The target was the ribosomal silencing factor RsfS from Actinomycetota.

Target sequence: MPFLVQKNIQTKSDYLAVLAAQAAAEKLGFETIVIDVGEVIGITDFFVVTSCNNRRHMETIREEIEASLLEVEKIKPLRIEGKESDQWMLIDYGIFVVHIFDREWRSFYNLERLWLDQPTLNWEK

Starting nanobody, numbered sequentially along the chain: QVKLEESGGGLVQAGRSLRLSCAASEHLSSFDAVGWFRQAPGKERESVAVIYSKTGKTSYADSVKGRFTISRDNAKKTLYLQMNSLKPEDTAVYYCAAGSLRPPPSPSWGQGTQVTVSS

Co-folded model of the target and the binder:
């Protein structure tokens, strides 16, 4: 019996999370990763995590993510948390959540290490 | 601020077991994830085991799968790590952690408990 790969088929939520990751990378977000958390978290399907150098860069990434998702799929965030922060911003789309960290806070918080053994999506074109 | 206090560490011979405990000042269910991390000398802190609060599912580092078991007692506000078949490579300071996945960031770590595994 053939072995099926967990990450081989994109759903709509996969696709949208990948668009967000690509938008972050387009504006030089770095250490970008898409984590499939749906099986363990129970409140969303994916975390899109990226890093930025400063608050201005964080805002640029946020703006590009919002513009890309609005243009391509006509969706807007349900909410944005940490808008006044230069450390950590969260963009909640429901079926996925974007985390933008300042580079120093990324290491301190070590967010992706909380999801041991969870699959990641290949988000690069 | 949540307070986390680890206990149960010590010196133990390889192949033996230890059980770590972490007492929390708040209910563990108020965090999105709770878990154990460890840091060996000269190395970065790494995740060992995590419980995700909403689903109750657990995850383990590959190096400890089958040997370590994370569990919790919500009534006692206590997180546990059962460590069986200990190896010298498990030598580290072990930290209890509780985290929320929302800004503002509020990571909580305990002070750590030393585990030393001798050959």
């Amino acid at each position: 019996m053939p072995f099926l790969v967990q990450k081989n088929i994109q759903t709509k939520s996969d696709y949208l999370a990948v668009l967000a990751a690509q938008a972050a990378a387009e504006k030089l977000g770095f250490e970008t990763i898409v984590i499939d958390v749906g099986e363990v978290i129970g409140i969303t399907d994916f975390f899109v995590v990226t890093s930025c150098n400063n608050r201005r860069h964080m805002e640029t990434i946020r703006e590009e993510i919002e513009a890309s998702l609005l243009e391509v799929e006509k969706i807007k965030p349900l909410r944005i948390e940490g808008k006044e922060s230069d450390q950590w911003m969260l963009i909640d789309y429901g079926i996925f959540v974007v985390h933008i960290f300042d580079r120093e806070w990324r290491s301190f918080y070590n967010l992706e290490r909380l999801w041991l053994d969870q699959p990641t999506l290949n988000w690069e074109k | 601020q949540v307070k986390l206090e680890e206990s149960g560490g010590g010196l133990v011979q390889a192949g033996r077991s230890l059980r770590l405990s972490c007492a929390a000042s708040e209910h563990l269910s108020s965090f999105d994830a709770v878990g154990w991390f460890r840091q060996a000398p000269g190395k970065e802190r790494e995740s060992v085991a995590v419980i995700y609060s909403k689903t109750g599912k657990t995850s383990y580092a590959d190096s400890v799968k089958g040997r370590f078991t994370i569990s919790r007692d919500n009534a006692k506000k206590t997180l546990y790590l059962q460590m069986n078949s200990l190896k010298p490579e498990d030598t580290a300071v072990y930290y209890c952690a509780a985290g929320s996945l929302r800004p503002p960031p509020s990571p909580s770590w305990g002070q750590g408990t030393q585990v030393t595994v001798s050959s």

Nothing was measured experimentally; all structures and outcomes described here were computational predictions.

## Design 1: Ser59

The predicted result of Ser59→Val, in the binder's CDR2, was poorer binding than the starting design. The serine had rested against target Leu116 and hydrogen-bonded to its backbone. Valine has no hydroxyl to offer, which may have mattered, but the variant could not be placed reliably on the target.

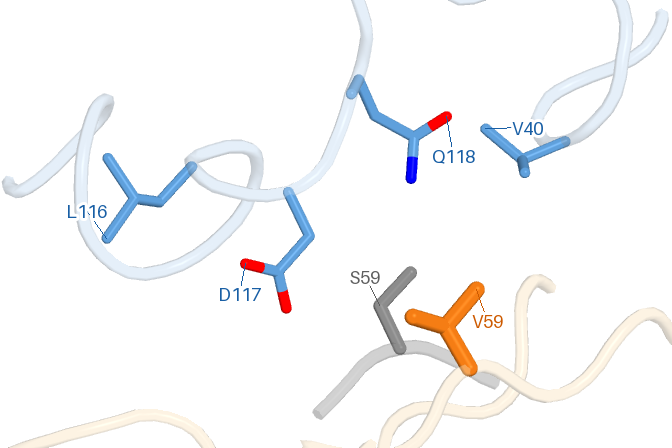
Ser59→Val near target Leu116 and Asp117, with the old side chain in gray, the new one in orange and target residues in blue. Only one of the repeated predictions is pictured each time, with dashes for its possible hydrogen bonds; the discussion ignores those that don't recur across predictions.

## Design 2: Tyr52, Ser59 and Pro107

Modelled binding by the variant carrying Tyr52→Asn, Ser59→Val and Pro107→Val fell far behind that of the running best, still the starting design. Tyr52 had lain against target Val40, Leu114 and Trp115 and hydrogen-bonded to the Leu114 backbone, whereas Pro107 had no consistent partner. No dependable pose emerged. Removing an aromatic ring from this hydrophobic patch plausibly compounded the cost of Val59.

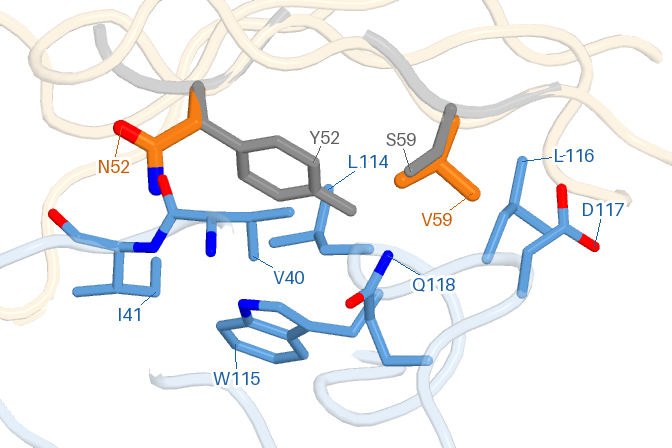
Tyr52→Asn and Ser59→Val, overlaid on the earlier design's pose, near target Val40, Leu114, Trp115 and Leu116.

## Design 3: Thr55

With Thr55→Met alone, the binder was predicted to rank far below the running best. This CDR2 threonine had contacted target Val40 and hydrogen-bonded to its backbone. The variant's placement was too uncertain to interpret, but a long, nonpolar methionine probably could not reproduce threonine's compact pairing of methyl and hydroxyl groups.

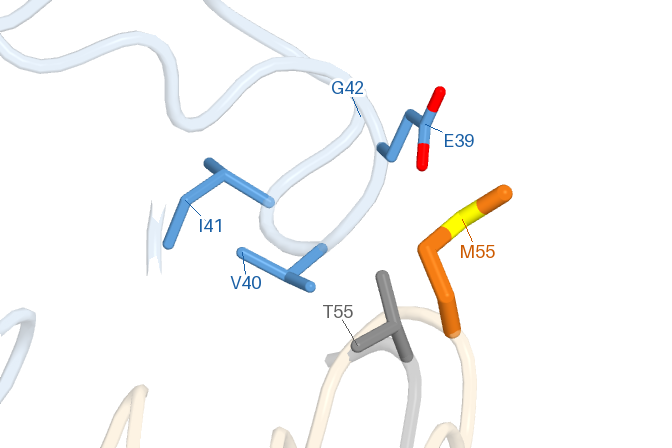
Thr55→Met beside target Glu39, Val40, Ile41 and Gly42.

## Design 4: Gly99

The binding prediction for Gly99→Trp, in CDR3, was a gain. Glycine had made no lasting contact, whereas the indole reached target Ile41, Phe47 and Trp115, probably burying hydrophobic surface. A close approach between the positive charges of binder Arg102 and target Arg79 also disappeared. The mutation was carried forward.

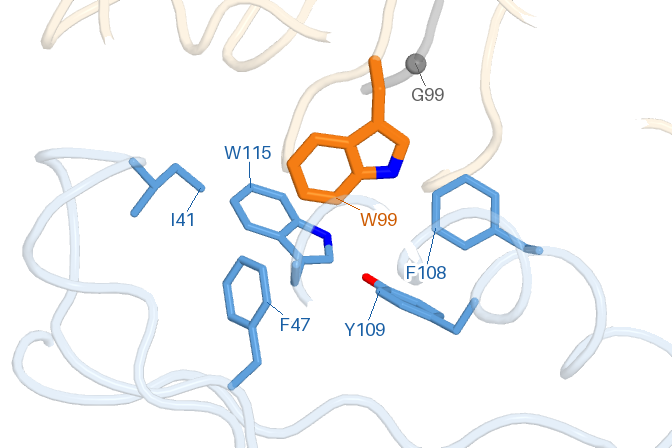
Gly99→Trp among target Ile41, Phe47 and Trp115.

## Design 5: Asp32, Tyr52 and Trp99

Together, Asp32→Leu, Tyr52→Phe and Trp99→Ala gave poorer predicted binding than the new running best. Alanine gave up the tryptophan's contacts and only grazed target Leu114. Phenylalanine stayed against target Val40 and Trp115 but, lacking a hydroxyl, lost the hydrogen bond to the Leu114 backbone. Either loss could have contributed, as could the shift of CDR1 position 32 from target Ile41 to Ile43.

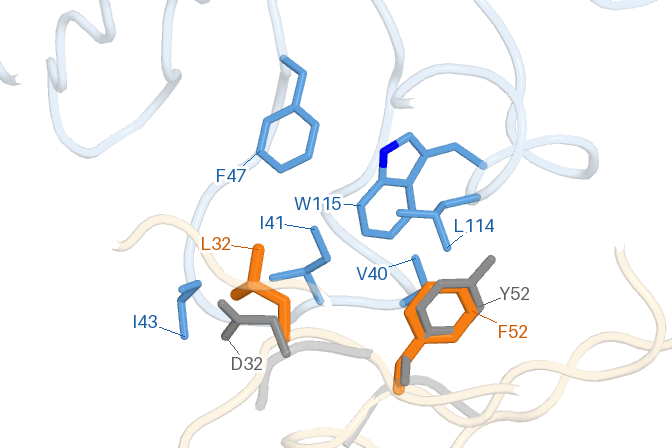
Tyr52→Phe and Asp32→Leu with target Val40, Ile41, Ile43, Leu114 and Trp115.

## Design 6: Lys54, Lys57 and Ser59

Computed binding by the Lys54→Ile, Lys57→Tyr and Ser59→Phe variant trailed the running best by a wide margin. Lys54 had contacted target Ile43, Lys57 had met Val40 and hydrogen-bonded to the Glu39 backbone, and Ser59 had brushed Asp117. Bulky, uncharged replacements may have suited this partly acidic surface poorly, although without a reliable pose the cause remained unresolved.

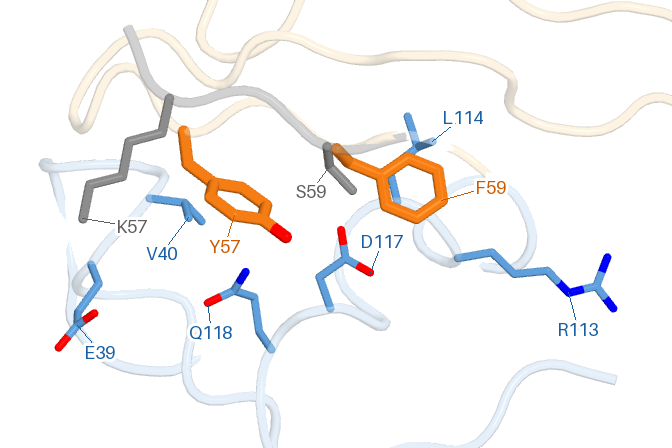
Lys57→Tyr and Ser59→Phe, overlaid on the earlier design's pose, near target Glu39, Val40 and Asp117.

## Design 7: Lys54 and Ser106

With Lys54→Arg and Ser106→Leu, the binder was predicted to rank above the running best. Arginine extended along target Ile41, Gly42 and Ile43, where lysine had met only Ile43. In CDR3, a serine that had skimmed target Phe108 became a leucine seated against Trp88 and Tyr109, aromatic partners suited to a nonpolar side chain. Either mutation could have supplied the benefit, and both were kept.

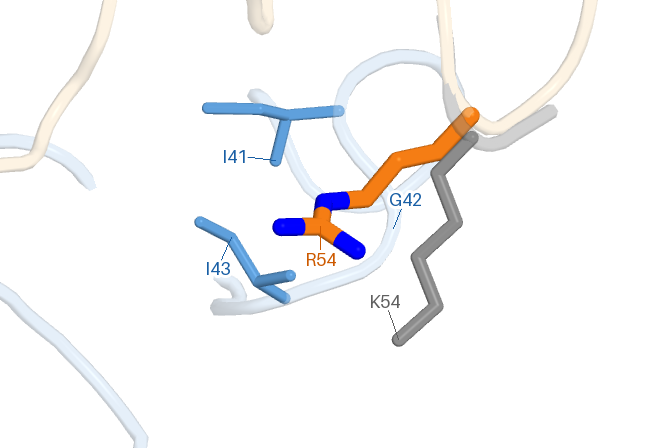
Lys54→Arg alongside target Ile41, Gly42 and Ile43.

## Design 8: Tyr52 and Leu106

The prediction for Tyr52→Phe with Leu106→Ser was a large loss of binding. Position 52 again lost its hydrogen bond to the target's Leu114 backbone, and the restored serine left target Trp88 and scarcely reached Tyr109. Binder Trp99 also disengaged from target Ile41, Phe47 and Trp115, suggesting that the effects spread beyond the mutated sites.

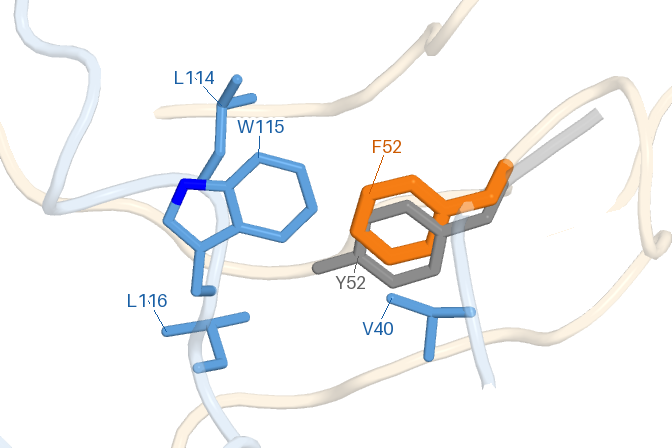
Tyr52→Phe with target Val40, Leu114, Trp115 and Leu116.

## Design 9: Asp32, Pro104 and Ser108

The net effect of Asp32→Leu, Pro104→Leu and Ser108→Gly was poorer predicted binding. Leu32 kept target Ile41 and added Ile43, but position 104 lost target Trp88, and binder Trp99 lost Ile41. Position 108 had no regular partner before or after. Removing a proline and introducing a glycine may have loosened CDR3.

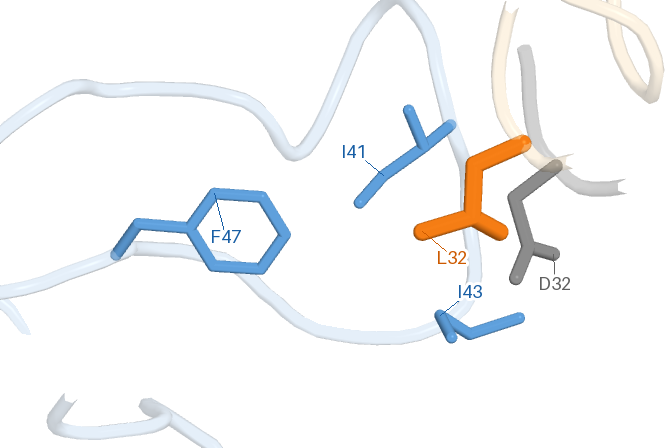
Asp32→Leu near target Ile41, Ile43 and Phe47.

## Design 10: Arg54 and Pro107

Modelled binding by the Arg54→Ile and Pro107→Tyr variant lagged far behind that of the running best. Isoleucine retained target Ile43 but not Ile41 or Gly42, and the tyrosine did not preserve the proline's contact with target Tyr109. Binder Trp109 gained contact and a backbone hydrogen bond with target Phe108, apparently without compensating. The shorter reach at position 54 was one possible cause.

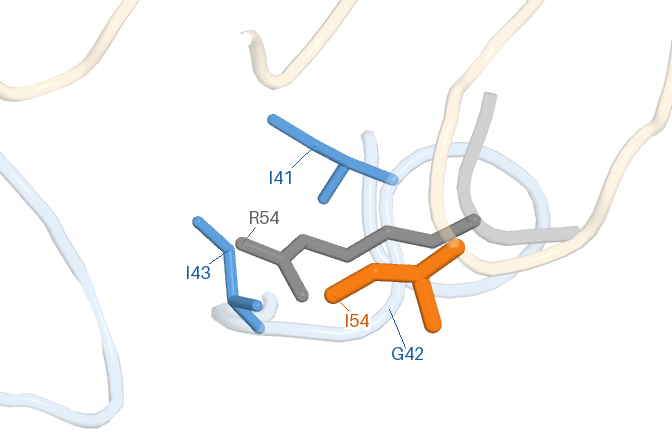
Arg54→Ile beside target Ile41, Gly42 and Ile43.

## Design 11: Pro103 and Pro104

With Pro103→Gly and Pro104→Thr, the binder was expected to rank below the running best. Pro103 had sat against target Glu81 and Trp88, whereas glycine made only glancing contact with Arg79, Trp88 and Leu90. Thr104 preserved the contact with Trp88, so position 103 seemed the likelier source of the loss, although neither mutation was tested alone.

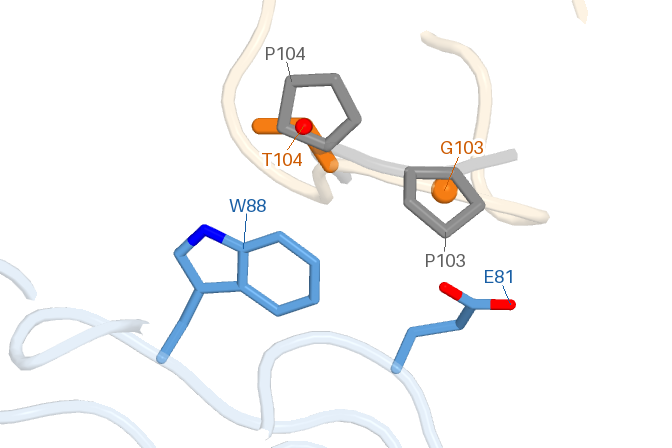
Pro103→Gly and Pro104→Thr with target Glu81 and Trp88.

## Design 12: Asp32, Val50 and Thr55

The computed outcome for Asp32→Leu, Val50→Leu and Thr55→Arg was a loss in binding. Leu32 added target Ile43, and Leu50 met Leu114 more fully. Arg55 spread over target Glu39, Val40 and Gly42, hydrogen-bonding to the backbone of Gly38 instead of Val40. Elsewhere, binder Ser47 lost its hydrogen bond to the target's Arg113 backbone, and binder Ser59 exchanged contact with Leu116 for a bond to Asp117. The added bulk may have displaced useful interactions.

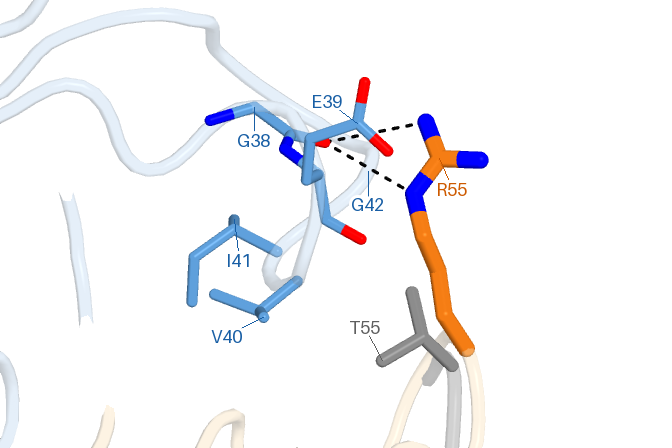
Thr55→Arg along the target segment from Gly38 to Gly42.

## Design 13: Pro104 and Pro105

Predicted binding by the Pro104→Phe and Pro105→Gly variant resembled that of the running best, and neither mutation was kept. Phenylalanine maintained contact with target Trp88, while glycine only brushed the Trp88, Leu90 and His99 surface that Pro105 had covered, along with Leu111. Binder Arg102 also returned close to target Arg79. The contacts did not explain why these changes were tolerated.

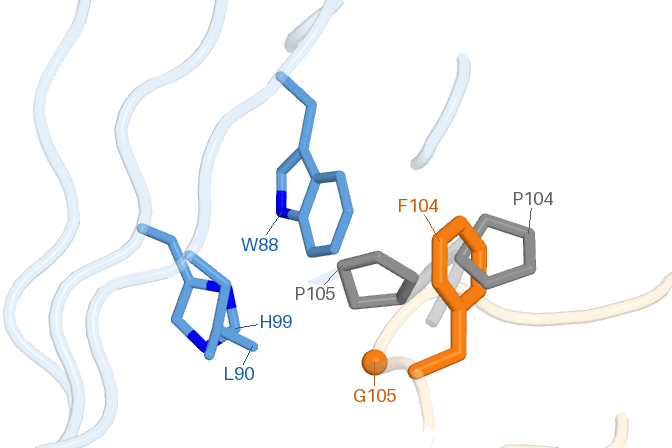
Pro105→Gly and Pro104→Phe near target Trp88, Leu90 and His99.

## Design 14: Leu28, Asp32 and Pro107

With Leu28→Ile, Asp32→Leu and Pro107→Ala, the binder was predicted to outrank the running best, and all three were carried forward. Leu32 added target Phe47 to the existing Ile41 contact, Ala107 touched target Tyr109 more lightly than proline had, and position 28 remained unengaged. Binder Ala33, Phe37 and Thr55 gained target Trp115, Leu111 and Ile41, respectively, suggesting a closer hydrophobic fit. Leu32 had also appeared in three poorer designs, so it could not be credited alone.

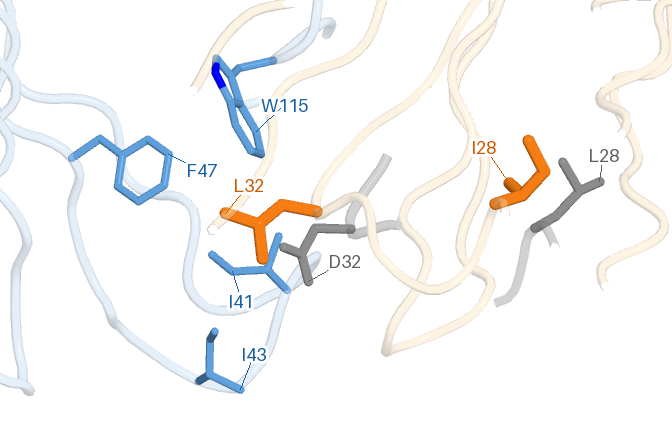
Asp32→Leu and Leu28→Ile, shown with target Ile41, Ile43, Phe47 and Trp115.

## Design 15: Pro103 and Leu106

Pro103→Ser with Leu106→Gly resulted in much poorer predicted binding. In the running best, Leu106 nestled among target Phe101, Trp105, Tyr109 and Leu111; glycine retained only a faint contact with Tyr109. Ser103 kept target Trp88 but lost Glu81, and the hydrogen bond from binder Ser47 to Arg113 disappeared. Vacating the largely aromatic site probably contributed to the decline.

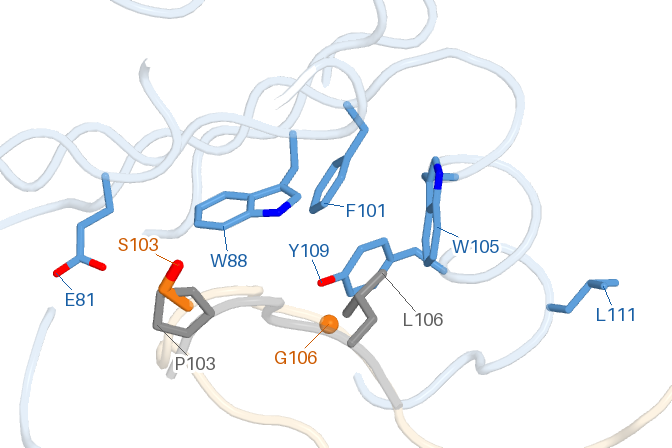
Leu106→Gly and Pro103→Ser with target Glu81, Trp88, Phe101, Trp105, Tyr109 and Leu111.

## Design 16: Thr55 and Ser108

Modelled binding by the Thr55→Asn and Ser108→Arg variant fell short of the running best. Asparagine, although polar, lost the hydrogen bond to the target's Val40 backbone and the close fit against Val40 and Ile41. Binder Lys57 also lost its hold on target Glu39 and Val40, and Arg108 engaged target Tyr109 less than serine had. The result was consistent with a need for threonine's shape as well as its polarity.

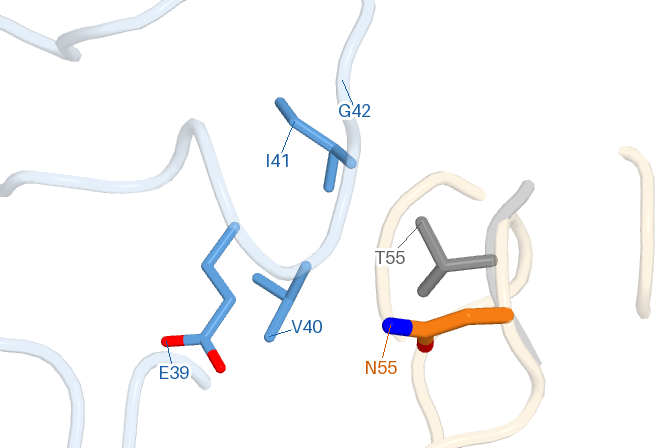
Thr55→Asn next to target Glu39, Val40, Ile41 and Gly42.

## Design 17: Trp99 and Leu106

The binding prediction for Trp99→Thr with Leu106→Thr was a large loss. Trp99 had contacted target Phe47, His99, Phe101, Leu111, Leu114 and Trp115 and hydrogen-bonded to His99, but threonine reached only Leu114. Thr106 kept only target Tyr109, and the binder shifted on the target. The small, polar side chains presumably could not fill these adjoining hydrophobic sites.

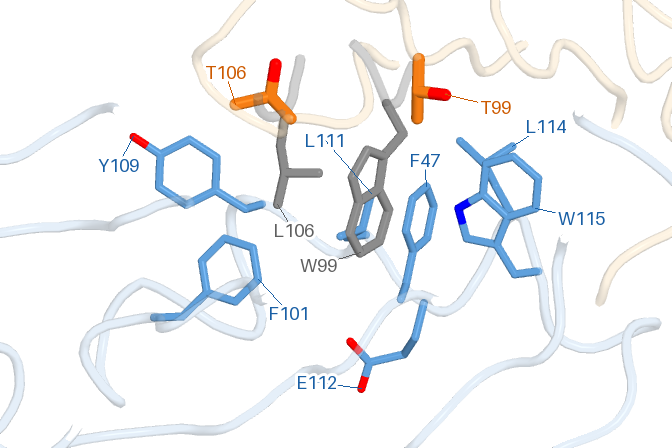
Trp99→Thr and Leu106→Thr among target Phe47, Phe101, Tyr109, Leu111, Leu114 and Trp115.

## The final design and the target's preferences

Design 14 was the best overall, combining Leu28→Ile, Asp32→Leu, Lys54→Arg, Gly99→Trp, Ser106→Leu and Pro107→Ala. Its predicted binding was far better than that of the starting nanobody, and its interface was modelled with moderate confidence.

Final sequence: QVKLEESGGGLVQAGRSLRLSCAASEHISSFLAVGWFRQAPGKERESVAVIYSRTGKTSYADSVKGRFTISRDNAKKTLYLQMNSLKPEDTAVYYCAAWSLRPPPLASWGQGTQVTVSS

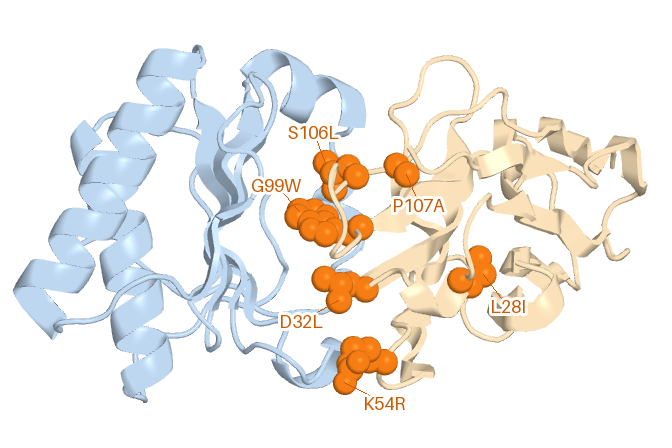
The final complex, with the target in pale blue, the binder in pale orange and side chains that differ from the start as orange spheres.

The predictions favored a binder that covered the hydrophobic face of RsfS with large CDR3 side chains: tryptophan at position 99, against target Phe47 and Trp115, and leucine at 106, against target Phe101, Trp105 and Tyr109. Only the tryptophan's benefit was isolated by a single mutation. Proline appeared preferable at 103, beside target Trp88, while 104 and 105 tolerated one paired replacement. Leucine at 32 suited target Ile41 and Phe47, but accompanied a gain in only one combination.

Around this core, the predictions favored hydrogen bonds to the target backbone, from binder Tyr52 to Leu114, Thr55 to Val40, Lys57 to Glu39, Ser59 to Leu116 and framework Ser47 to Arg113, together with a long, basic residue at 54. They argued against shrinking positions 99 or 106, removing the Tyr52 hydroxyl, replacing Thr55, or making the polar CDR2 contacts hydrophobic, although much of that evidence came from combined mutations.